# Reshaping a helical minibinder against a BFN domain-containing protein

The binder covered a mixed surface on its target, a BFN domain-containing protein: strands bearing hydrophobic side chains, an adjoining proline-containing loop, and a largely acidic stretch of helix and loop near the end of the chain. All structures and binding outcomes here were computed, not measured in a laboratory.

Target sequence: MQASIDAVRVAGTPEGPVPVVVLAVEGESDVVPIFIGFSEATSIARGLEAEDIGRPLTHDLLLDVMEELGSRIDRIVVTGIEERDDGQGGTYIADIHLQTPRGETIIDARPSDSLALAARTNAAIEITEDVFEDSRDDSEKFDELEDIRNVSGEL

Starting binder, 63 residues: SNKELFDLLDEVFDRLREASGEDPDFSDLLAEFVEEAPERFGVSPQQARYPAAVFWSIWMKNR

This is the structural model for those sequences.
């Protein structure tokens, strides 16, 4: 299923911010929320805004290295839930589809890193039907949350 | 469903407020919700934390 980054939001709690990336899904009214760390969330938001800070952050550097080696991201796919070794249940996984000088290849990655790279490129964002059915939620809940850029700018 | 999780959060919030006579803090709400949601809806305690954070953020904005 085709998706796009709709927003990067924050649920404020006394124990700290709980960031969420909201994926809009083509042809669907429900969204897919992905809960991630604050640094990953700010990287995604920065990628969407194309901010210039004078030196590359980690995702900017990673993209620069990939481009220097003649590689491009075609698309990323959030493909499912992988069981954790520590027995704390599953986590989402993503596949990064690369074009390289040696041909096409697929790299396993965290959804947060994959989305941060996709935000900086024209790479397509996809999710599987299983991920959508497992994770879909009403978009209205997330529309009430603060945008991460407002929280970061106010500190 | 997420609707049922939010209905439980409303129920837990009201119960804690009535018991103490004041609005509960987030840690009390979360602790009680994380005990009840897994048995009632088959979600993990980890999965329950995210609806609770969303609930709290909306409640604080609209209080």
């Amino acid at each position: 299923m085709q998706a796009s980054i709709d927003a990067v939001r924050v649920a404020g709690t006394p124990e700290g911010p709980v960031p969420v990336v909201v994926l809009a899904v083509e042809g669907e009214s429900d969204v897919v929320p992905i809960f991630i760390g604050f640094s990953e969330a700010t990287s995604i938001a920065r990628g969407l805004e194309a901010e210039d800070i004078g030196r590359p952050l980690t995702h900017d550097l990673l993209l620069d290295v990939m481009e220097e080696l003649g590689s491009r991201i075609d698309r990323i796919v959030v493909t499912g839930i992988e069981e954790r070794d520590d027995g704390q249940g599953g986590t989402y996984i993503a596949d990064i589809h690369l074009q390289t000088p040696r041909g096409e290849t697929i790299i396993d990655a965290r959804p947060s890193d994959s989305l941060a790279l996709a935000a900086r490129t024209n790479a397509a964002i996809e999710i599987t039907e299983d991920v959508f059915e497992d994770s879909r939620d009403d978009s209205e809940k997330f529309d009430e949350l603060e945008d991460i850029r407002n929280v970061s700018g106010e500190l | 469903s997420n609707k049922e999780l939010f209905d439980l959060l409303d129920e837990v919030f009201d119960r804690l407020r009535e018991a103490s006579g004041e609005d509960p803090d987030f840690s009390d709400l979360l602790a009680e919700f994380v005990e009840e949601a897994p048995e009632r809806f088959g979600v993990s305690p980890q999965q329950a934390r995210y609806p609770a954070a969303v609930f709290w953020s909306i409640w604080m904005k609209n209080r």

The binder's third helix supplied most of the starting interface, lying against target A11, V18, F35, F142, E144 and L145. Its first helix reached target D137 and K141, and its second met the T13–P14–E15 loop. Each design introduced swaps into the incumbent, the best binder up to that point.

## Design 1: Y50→E and A53→N

In the third helix, binder Y50 lay against target V18 and F35, and A53 also touched V18. This variant's predicted binding underperformed the incumbent's. No reliable pose emerged, but placing a carboxylate and an amide against hydrophobic side chains probably carried a desolvation cost.

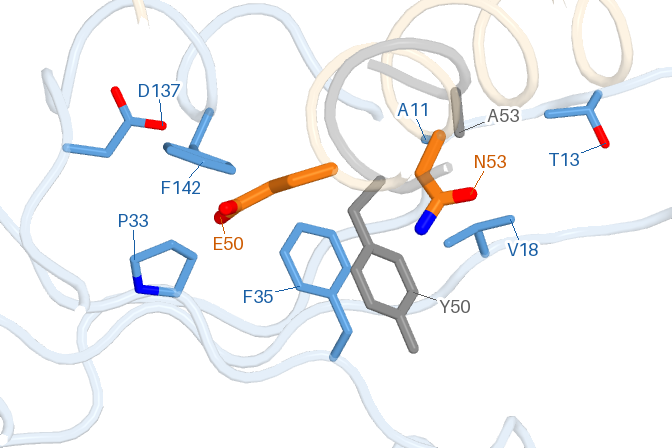
Y50→E and A53→N on the earlier pose near target V18 and F35, with old side chains gray, new ones orange and target residues blue. Each close-up shows one of several predicted models, with close polar atoms joined by dashes; the discussion ignores those that don't recur across predictions.

## Design 2: K3→R and A53→S

Binder K3, in the first helix, only grazed target K141, while A53 rested on V18. Predicted engagement with the target intensified, and both swaps were kept. R3 hydrogen-bonded to the backbone of target D134 and R136, and S53 stayed on V18. Binder N2 gained hydrogen bonds to target Y92 and D134, although some packing was lost elsewhere. The new anchoring of the first helix may explain the gain, but neither swap was tested alone.

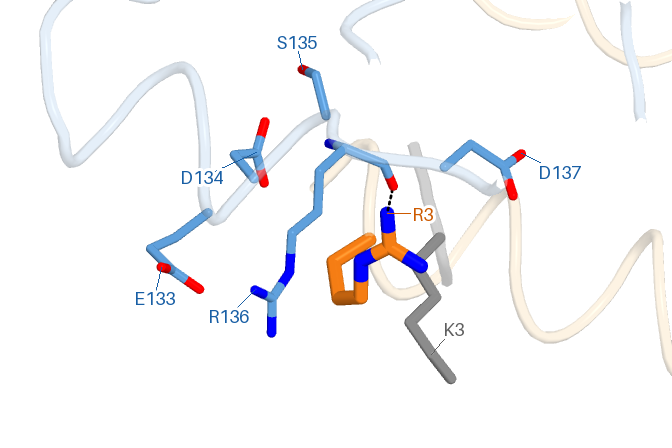
K3→R near target D134 and R136, with the old binder laid onto the new pose.

## Design 3: L30→F and F55→I

Binder L30, in the second helix, brushed target E15, and F55, in the third, leaned on K141. With these swaps, the model gave a much weaker binder. Its placement was uncertain; adding a ring to one helix and removing one from another may have disturbed the binder's own packing.

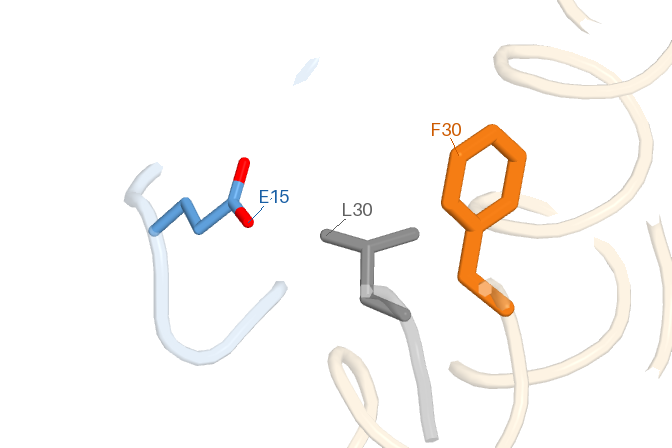
L30→F beside target E15.

## Design 4: Y50→L and S57→T

Binder Y50 covered target V18, F35 and I36, while S57 sat on A11 and hydrogen-bonded to the G12 backbone. In predicted binding, the advantage went heavily to the incumbent. The variant could not be placed with confidence. Threonine's extra methyl may have crowded the target backbone, though the leucine could also have been responsible.

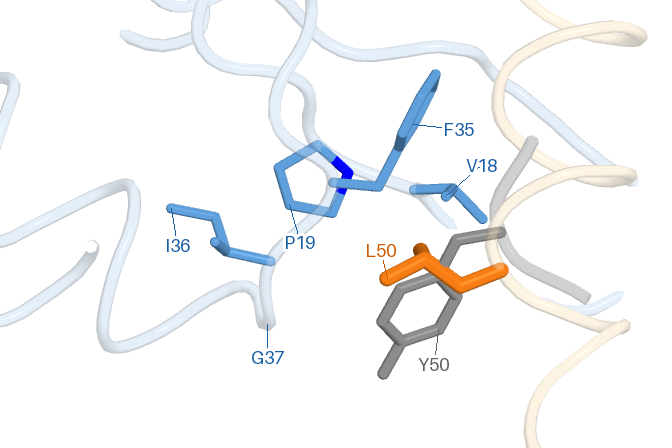
Y50→L on the earlier pose, near target V18, F35 and I36.

## Design 5: F6→W and W56→Y

Binder F6 contacted target P33, F35 and S135, and W56 lay against T13 and P14. Computed binding fell far short of the incumbent's, with no dependable pose. An indole offers proline a broad stacking face, so the smaller ring at 56 was one plausible cause.

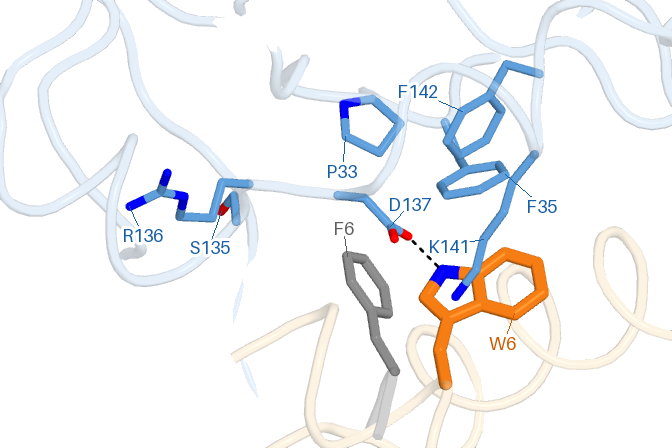
F6→W near target P33, F35 and S135.

## Design 6: N2→L and F26→D

Binder N2 hydrogen-bonded to target Y92, D134 and S135, while F26 covered the T13–P14–E15 loop. Modelled engagement faded sharply. The pose was unresolved, but either swap could have hurt: leucine cannot make side-chain hydrogen bonds, and aspartate would replace aromatic packing with a negative charge near target E15.

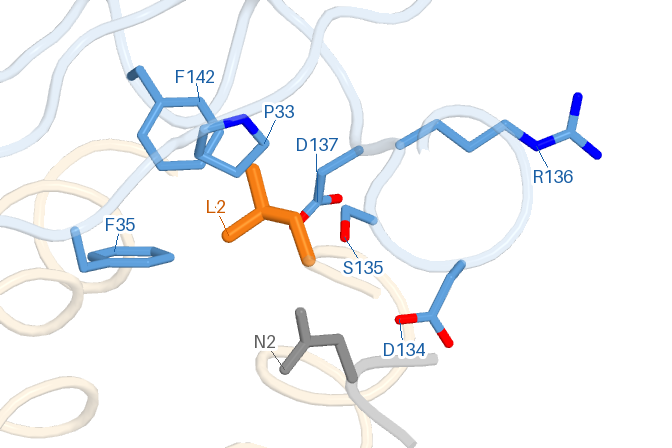
N2→L on the earlier pose, near target D134 and S135.

## Design 7: S44→A and S53→D

Binder S44, in a loop, shared a backbone hydrogen bond with target Q88, and S53 touched V18. The binder ended up much weaker in the prediction and lacked a clear pose. Alanine can still make a backbone bond, so suspicion fell mainly on the charged aspartate beside the target's valine.

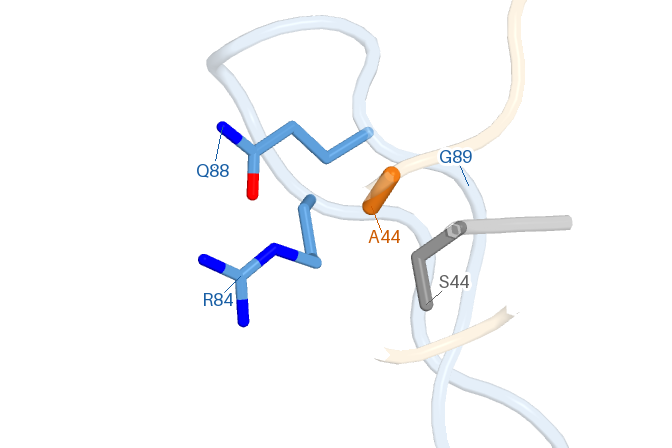
S44→A on the earlier pose, near target R84, Q88 and G89.

## Design 8: S1→H and P51→F

The binder's terminal S1 skimmed target D134, and P51, in the third helix, rested on F35. The computed binding comparison strongly favored the incumbent. Without a trustworthy pose, the cause stayed open; a new ring may have been hard to accommodate beside the bulky binder Y50.

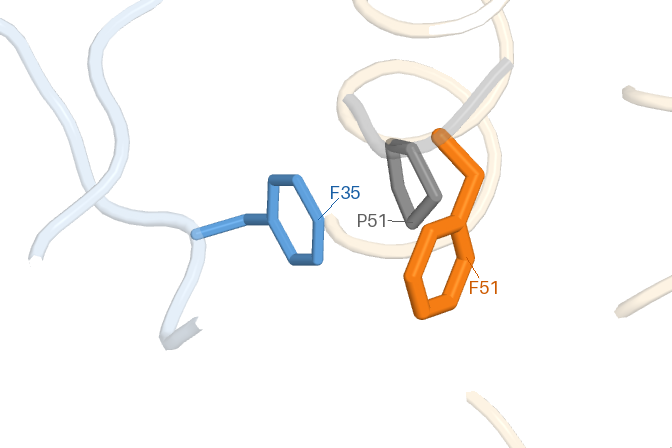
P51→F on the earlier pose, beside target F35.

## Design 9: S44→F and W56→Y

Binder S44 bonded to target Q88 through the backbone, and W56 covered T13 and P14. Predicted binding greatly underperformed the incumbent's, and no convincing pose appeared. W56→Y had now fared poorly with two different partners, suggesting that the tryptophan mattered, though neither design isolated it.

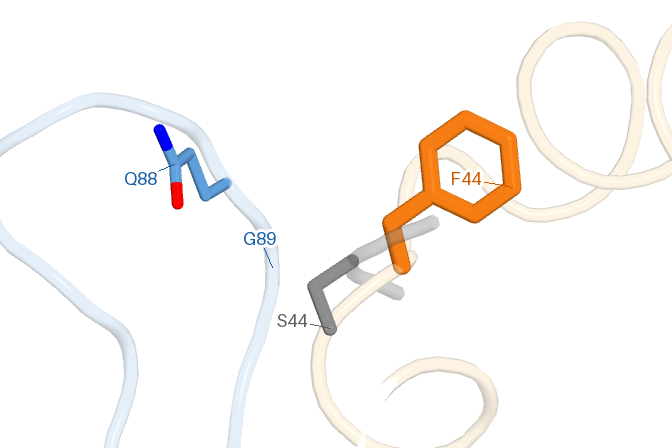
S44→F on the earlier pose, near target Q88 and G89.

## Design 10: N2→R

This single swap replaced the binder asparagine that hydrogen-bonded to target Y92, D134 and S135. Engagement was predicted to fade. There was no firm pose to inspect, but in this version of the binder the longer arginine presumably could not reproduce the short amide's bonding geometry.

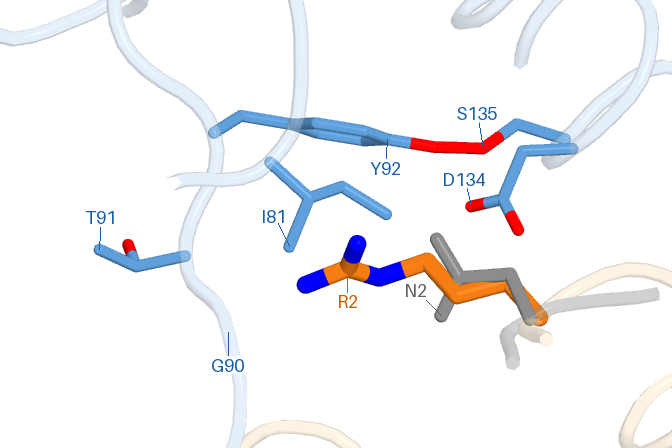
N2→R near target Y92, D134 and S135.

## Design 11: Y50→G

This swap removed the binder ring lying across target V18, F35 and I36. The result was a stronger predicted binder, which became the incumbent. G50 hardly reached V18 and F35, but contacts shifted elsewhere: binder R3 gained a salt bridge to target D30, and N2 traded Y92 and D134 for D137 and the S135 backbone. The local contacts did not explain the gain. Removing bulk may have let the binder settle differently, in a way glutamate and leucine might not have allowed.

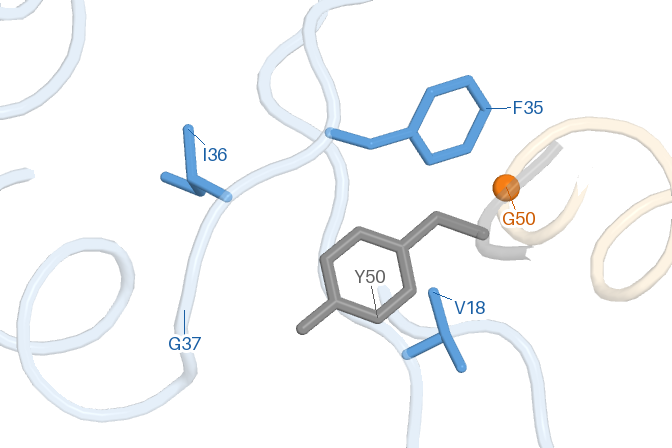
Y50→G near target V18, F35 and I36.

## Design 12: R49→G and N62→F

Toward opposite ends of the third helix, binder R49 formed a salt bridge with target E15 and N62 hydrogen-bonded to E144. The incumbent held a large advantage in modelled binding. The variant's position was unreliable, but neither new side chain could make those polar contacts, and consecutive glycines at 49 and 50 may have loosened the helix.

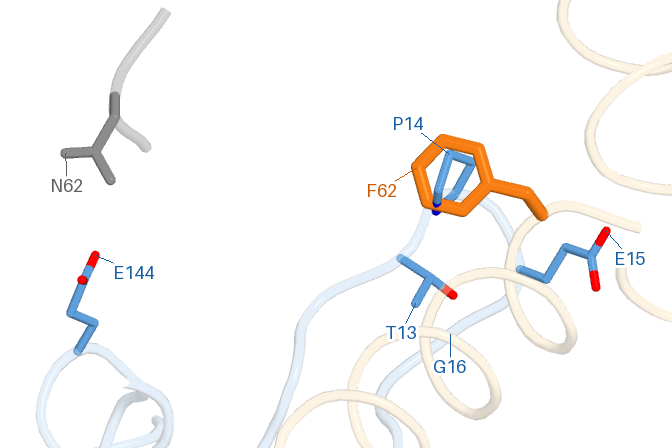
N62→F on the earlier pose, with target P14, E15 and E144.

## Design 13: N2→R and P51→Y

Binder N2 lay against target S135 and D137, bonding to the S135 backbone, while P51 touched F35. This variant outperformed the incumbent in predicted binding, and both swaps were carried forward. R2 formed a salt bridge with target D134 and a backbone bond with R136, and Y51 spread over P33 and F35. Binder S1 gained backbone bonds to target E133 and D134, while S57 lost its bond to G12.

Arginine at 2 had lost on its own, and a ring at 51 had appeared in another losing design, both with Y50 present. Their value therefore seemed to depend on context, perhaps on each other or on the room left by G50.

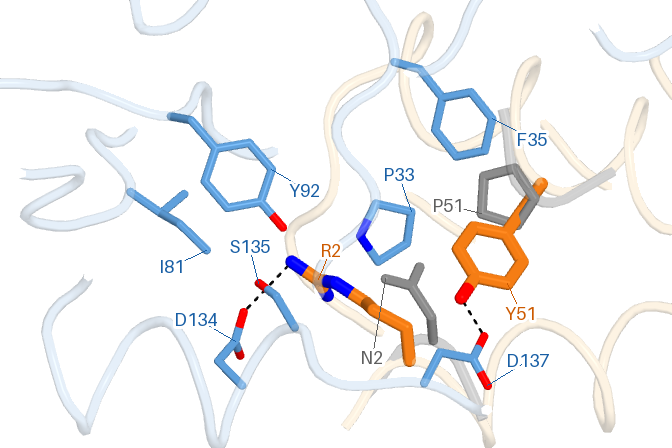
N2→R and P51→Y with target P33, F35, D134 and D137.

## Design 14: R49→M and S53→T

Binder R49 paired with target E15, and S53 sat against V18. Computed engagement dropped steeply. M49 made no lasting contact, whereas T53 touched target A11, T13 and V18. Binder W56 came off target P14, and F26 off E15. The branched threonine may have wedged the loop away from those rings, although the lost salt bridge could have contributed.

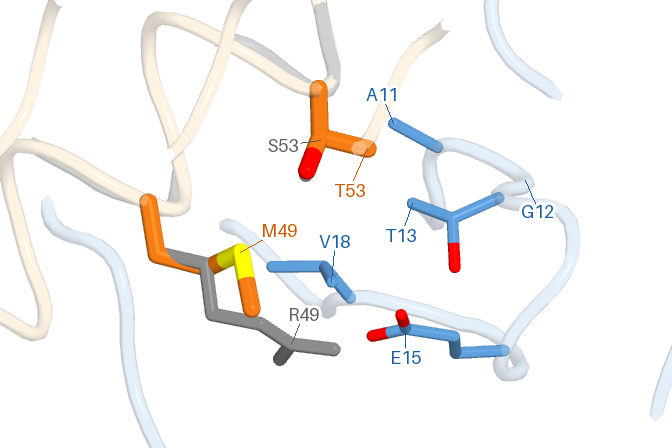
R49→M and S53→T near target A11, T13, E15 and V18.

## Design 15: F6→W and A19→E

Binder F6 by now leaned on target K141, while A19, also in the first helix, had no consistent target contact. The swaps yielded a stronger binder in the model, and both were retained. W6 contacted target K141 and F142 and hydrogen-bonded to D137; E19 stayed off the interface. Binder P45 and I58 gained packing on target R84 and E144, respectively. The indole, which combines a broad ring with a hydrogen-bond donor, was the likelier contributor, though it was not isolated.

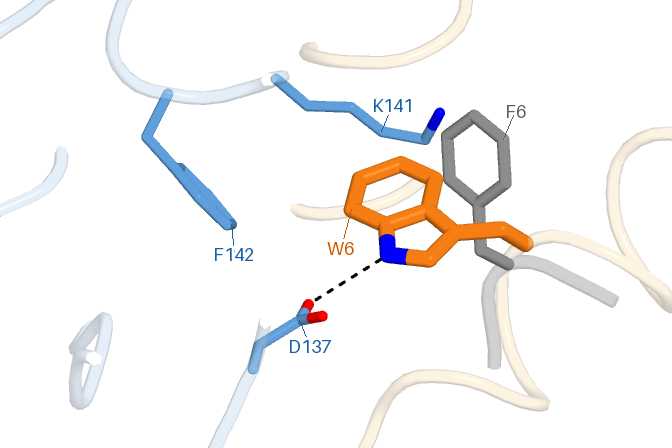
F6→W beside target D137, K141 and F142.

## Design 16: S1→W and W56→T

Binder S1 made backbone bonds to target E133 and D134 and touched R136, while W56 rested on P14. Predicted binding favored the incumbent by a wide margin. W1 merely grazed E133, T56 found no stable contact, and binder R3 lost its salt bridge to target D30. The pair probably loosened two separate anchors at once.

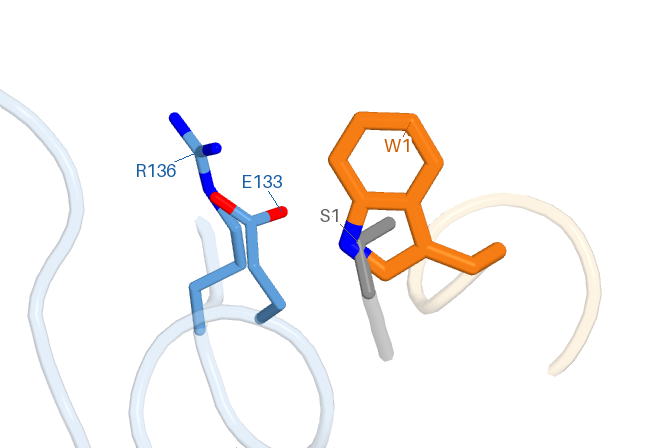
S1→W near target E133 and R136, with the old binder laid onto the new pose.

## Design 17: R49→L and S53→A

Binder R49 supplied the salt bridge to target E15, and S53 contacted V18. Predicted binding paralleled that of the incumbent, which stayed in place. L49 only brushed V18, while A53 kept the packing there. The salt bridge thus looked dispensable, unless alanine offset its loss, which pointed more toward threonine as the problem in design 14.

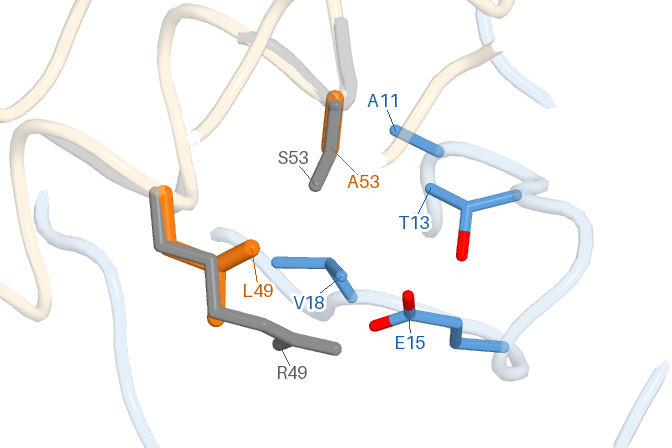
R49→L and S53→A near target E15 and V18.

## Design 18: S27→E and S53→A

Binder S27, in the second helix, scarcely reached target E15, and S53 lay on V18. Modelled engagement remained steady, and the variant was not adopted. E27 stayed marginal to E15, and A53 held V18, with some packing exchanged elsewhere. The serine hydroxyl at 53 apparently added little against this nonpolar partner.

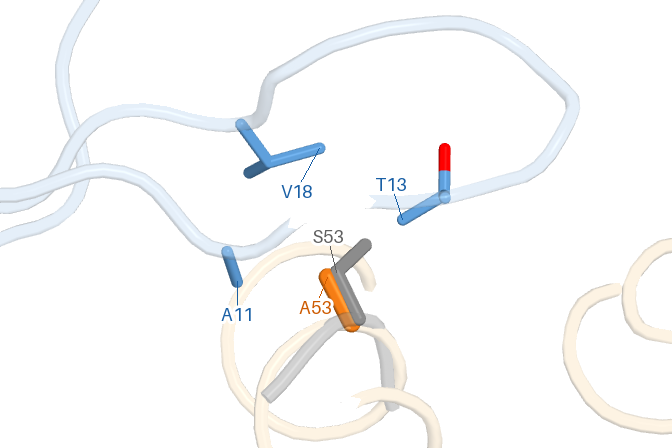
S53→A near target A11, T13 and V18.

## Design 19: Q47→L and S53→A

Early in the third helix, binder Q47 touched target F35 and Y92 and hydrogen-bonded to the F35 backbone; S53 met V18. The binder came out stronger in the prediction, and both swaps were kept. L47 lay against F35 without the hydrogen bond, and A53 remained on V18. Binder R2 gained hydrogen bonds to target Y92 and the D134 backbone, and Y51 gained one to D137, while R3 lost its bridge to D30.

Since S53→A had appeared in two ties, leucine was the more probable source of the gain. It may have suited the target's phenyl ring while freeing Y92 for binder R2.

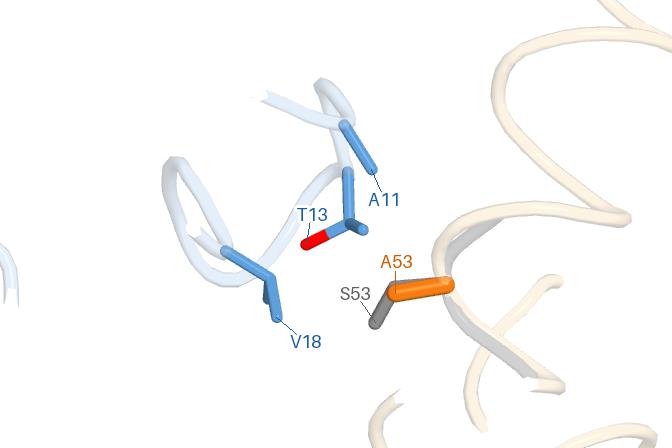
S53→A with target A11, T13 and V18.

## The final binder and what the target favored

Design 19 was the best overall, with a confidently modelled interface and far better predicted binding than the start. It carried N2→R, K3→R, F6→W, A19→E, Q47→L, Y50→G and P51→Y, with position 53 back at alanine.

Final sequence: SRRELWDLLDEVFDRLREESGEDPDFSDLLAEFVEEAPERFGVSPQLARGYAAVFWSIWMKNR

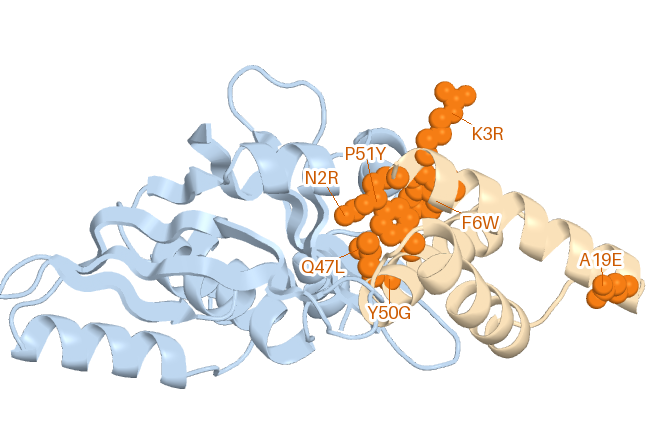
The final complex, with the target pale blue, the binder pale orange and side chains that differ from the start as orange spheres.

Around target F35, the predictions favored hydrophobic packing from binder L47, Y51 and V54, with glycine at 50. Along target D134–F142, they favored side chains that both pack and donate hydrogen bonds, namely binder R2, W6 and Y51. These choices are best taken together, since arginine at 2 came out ahead only alongside G50 and Y51.

At the target's P14 loop, the predictions favored keeping the binder's aromatic F26 and W56, with a small alanine or serine at 53 against V18 and serine at 57 by the G12 backbone. Binder I58, K61 and N62 completed the interface at target E144, the first through packing and the others through hydrogen bonds. The changes to avoid, inferred from paired swaps, were larger or charged residues at 53, branching at 57, smaller residues at 56, an acid at 26 and bulky rings at position 1.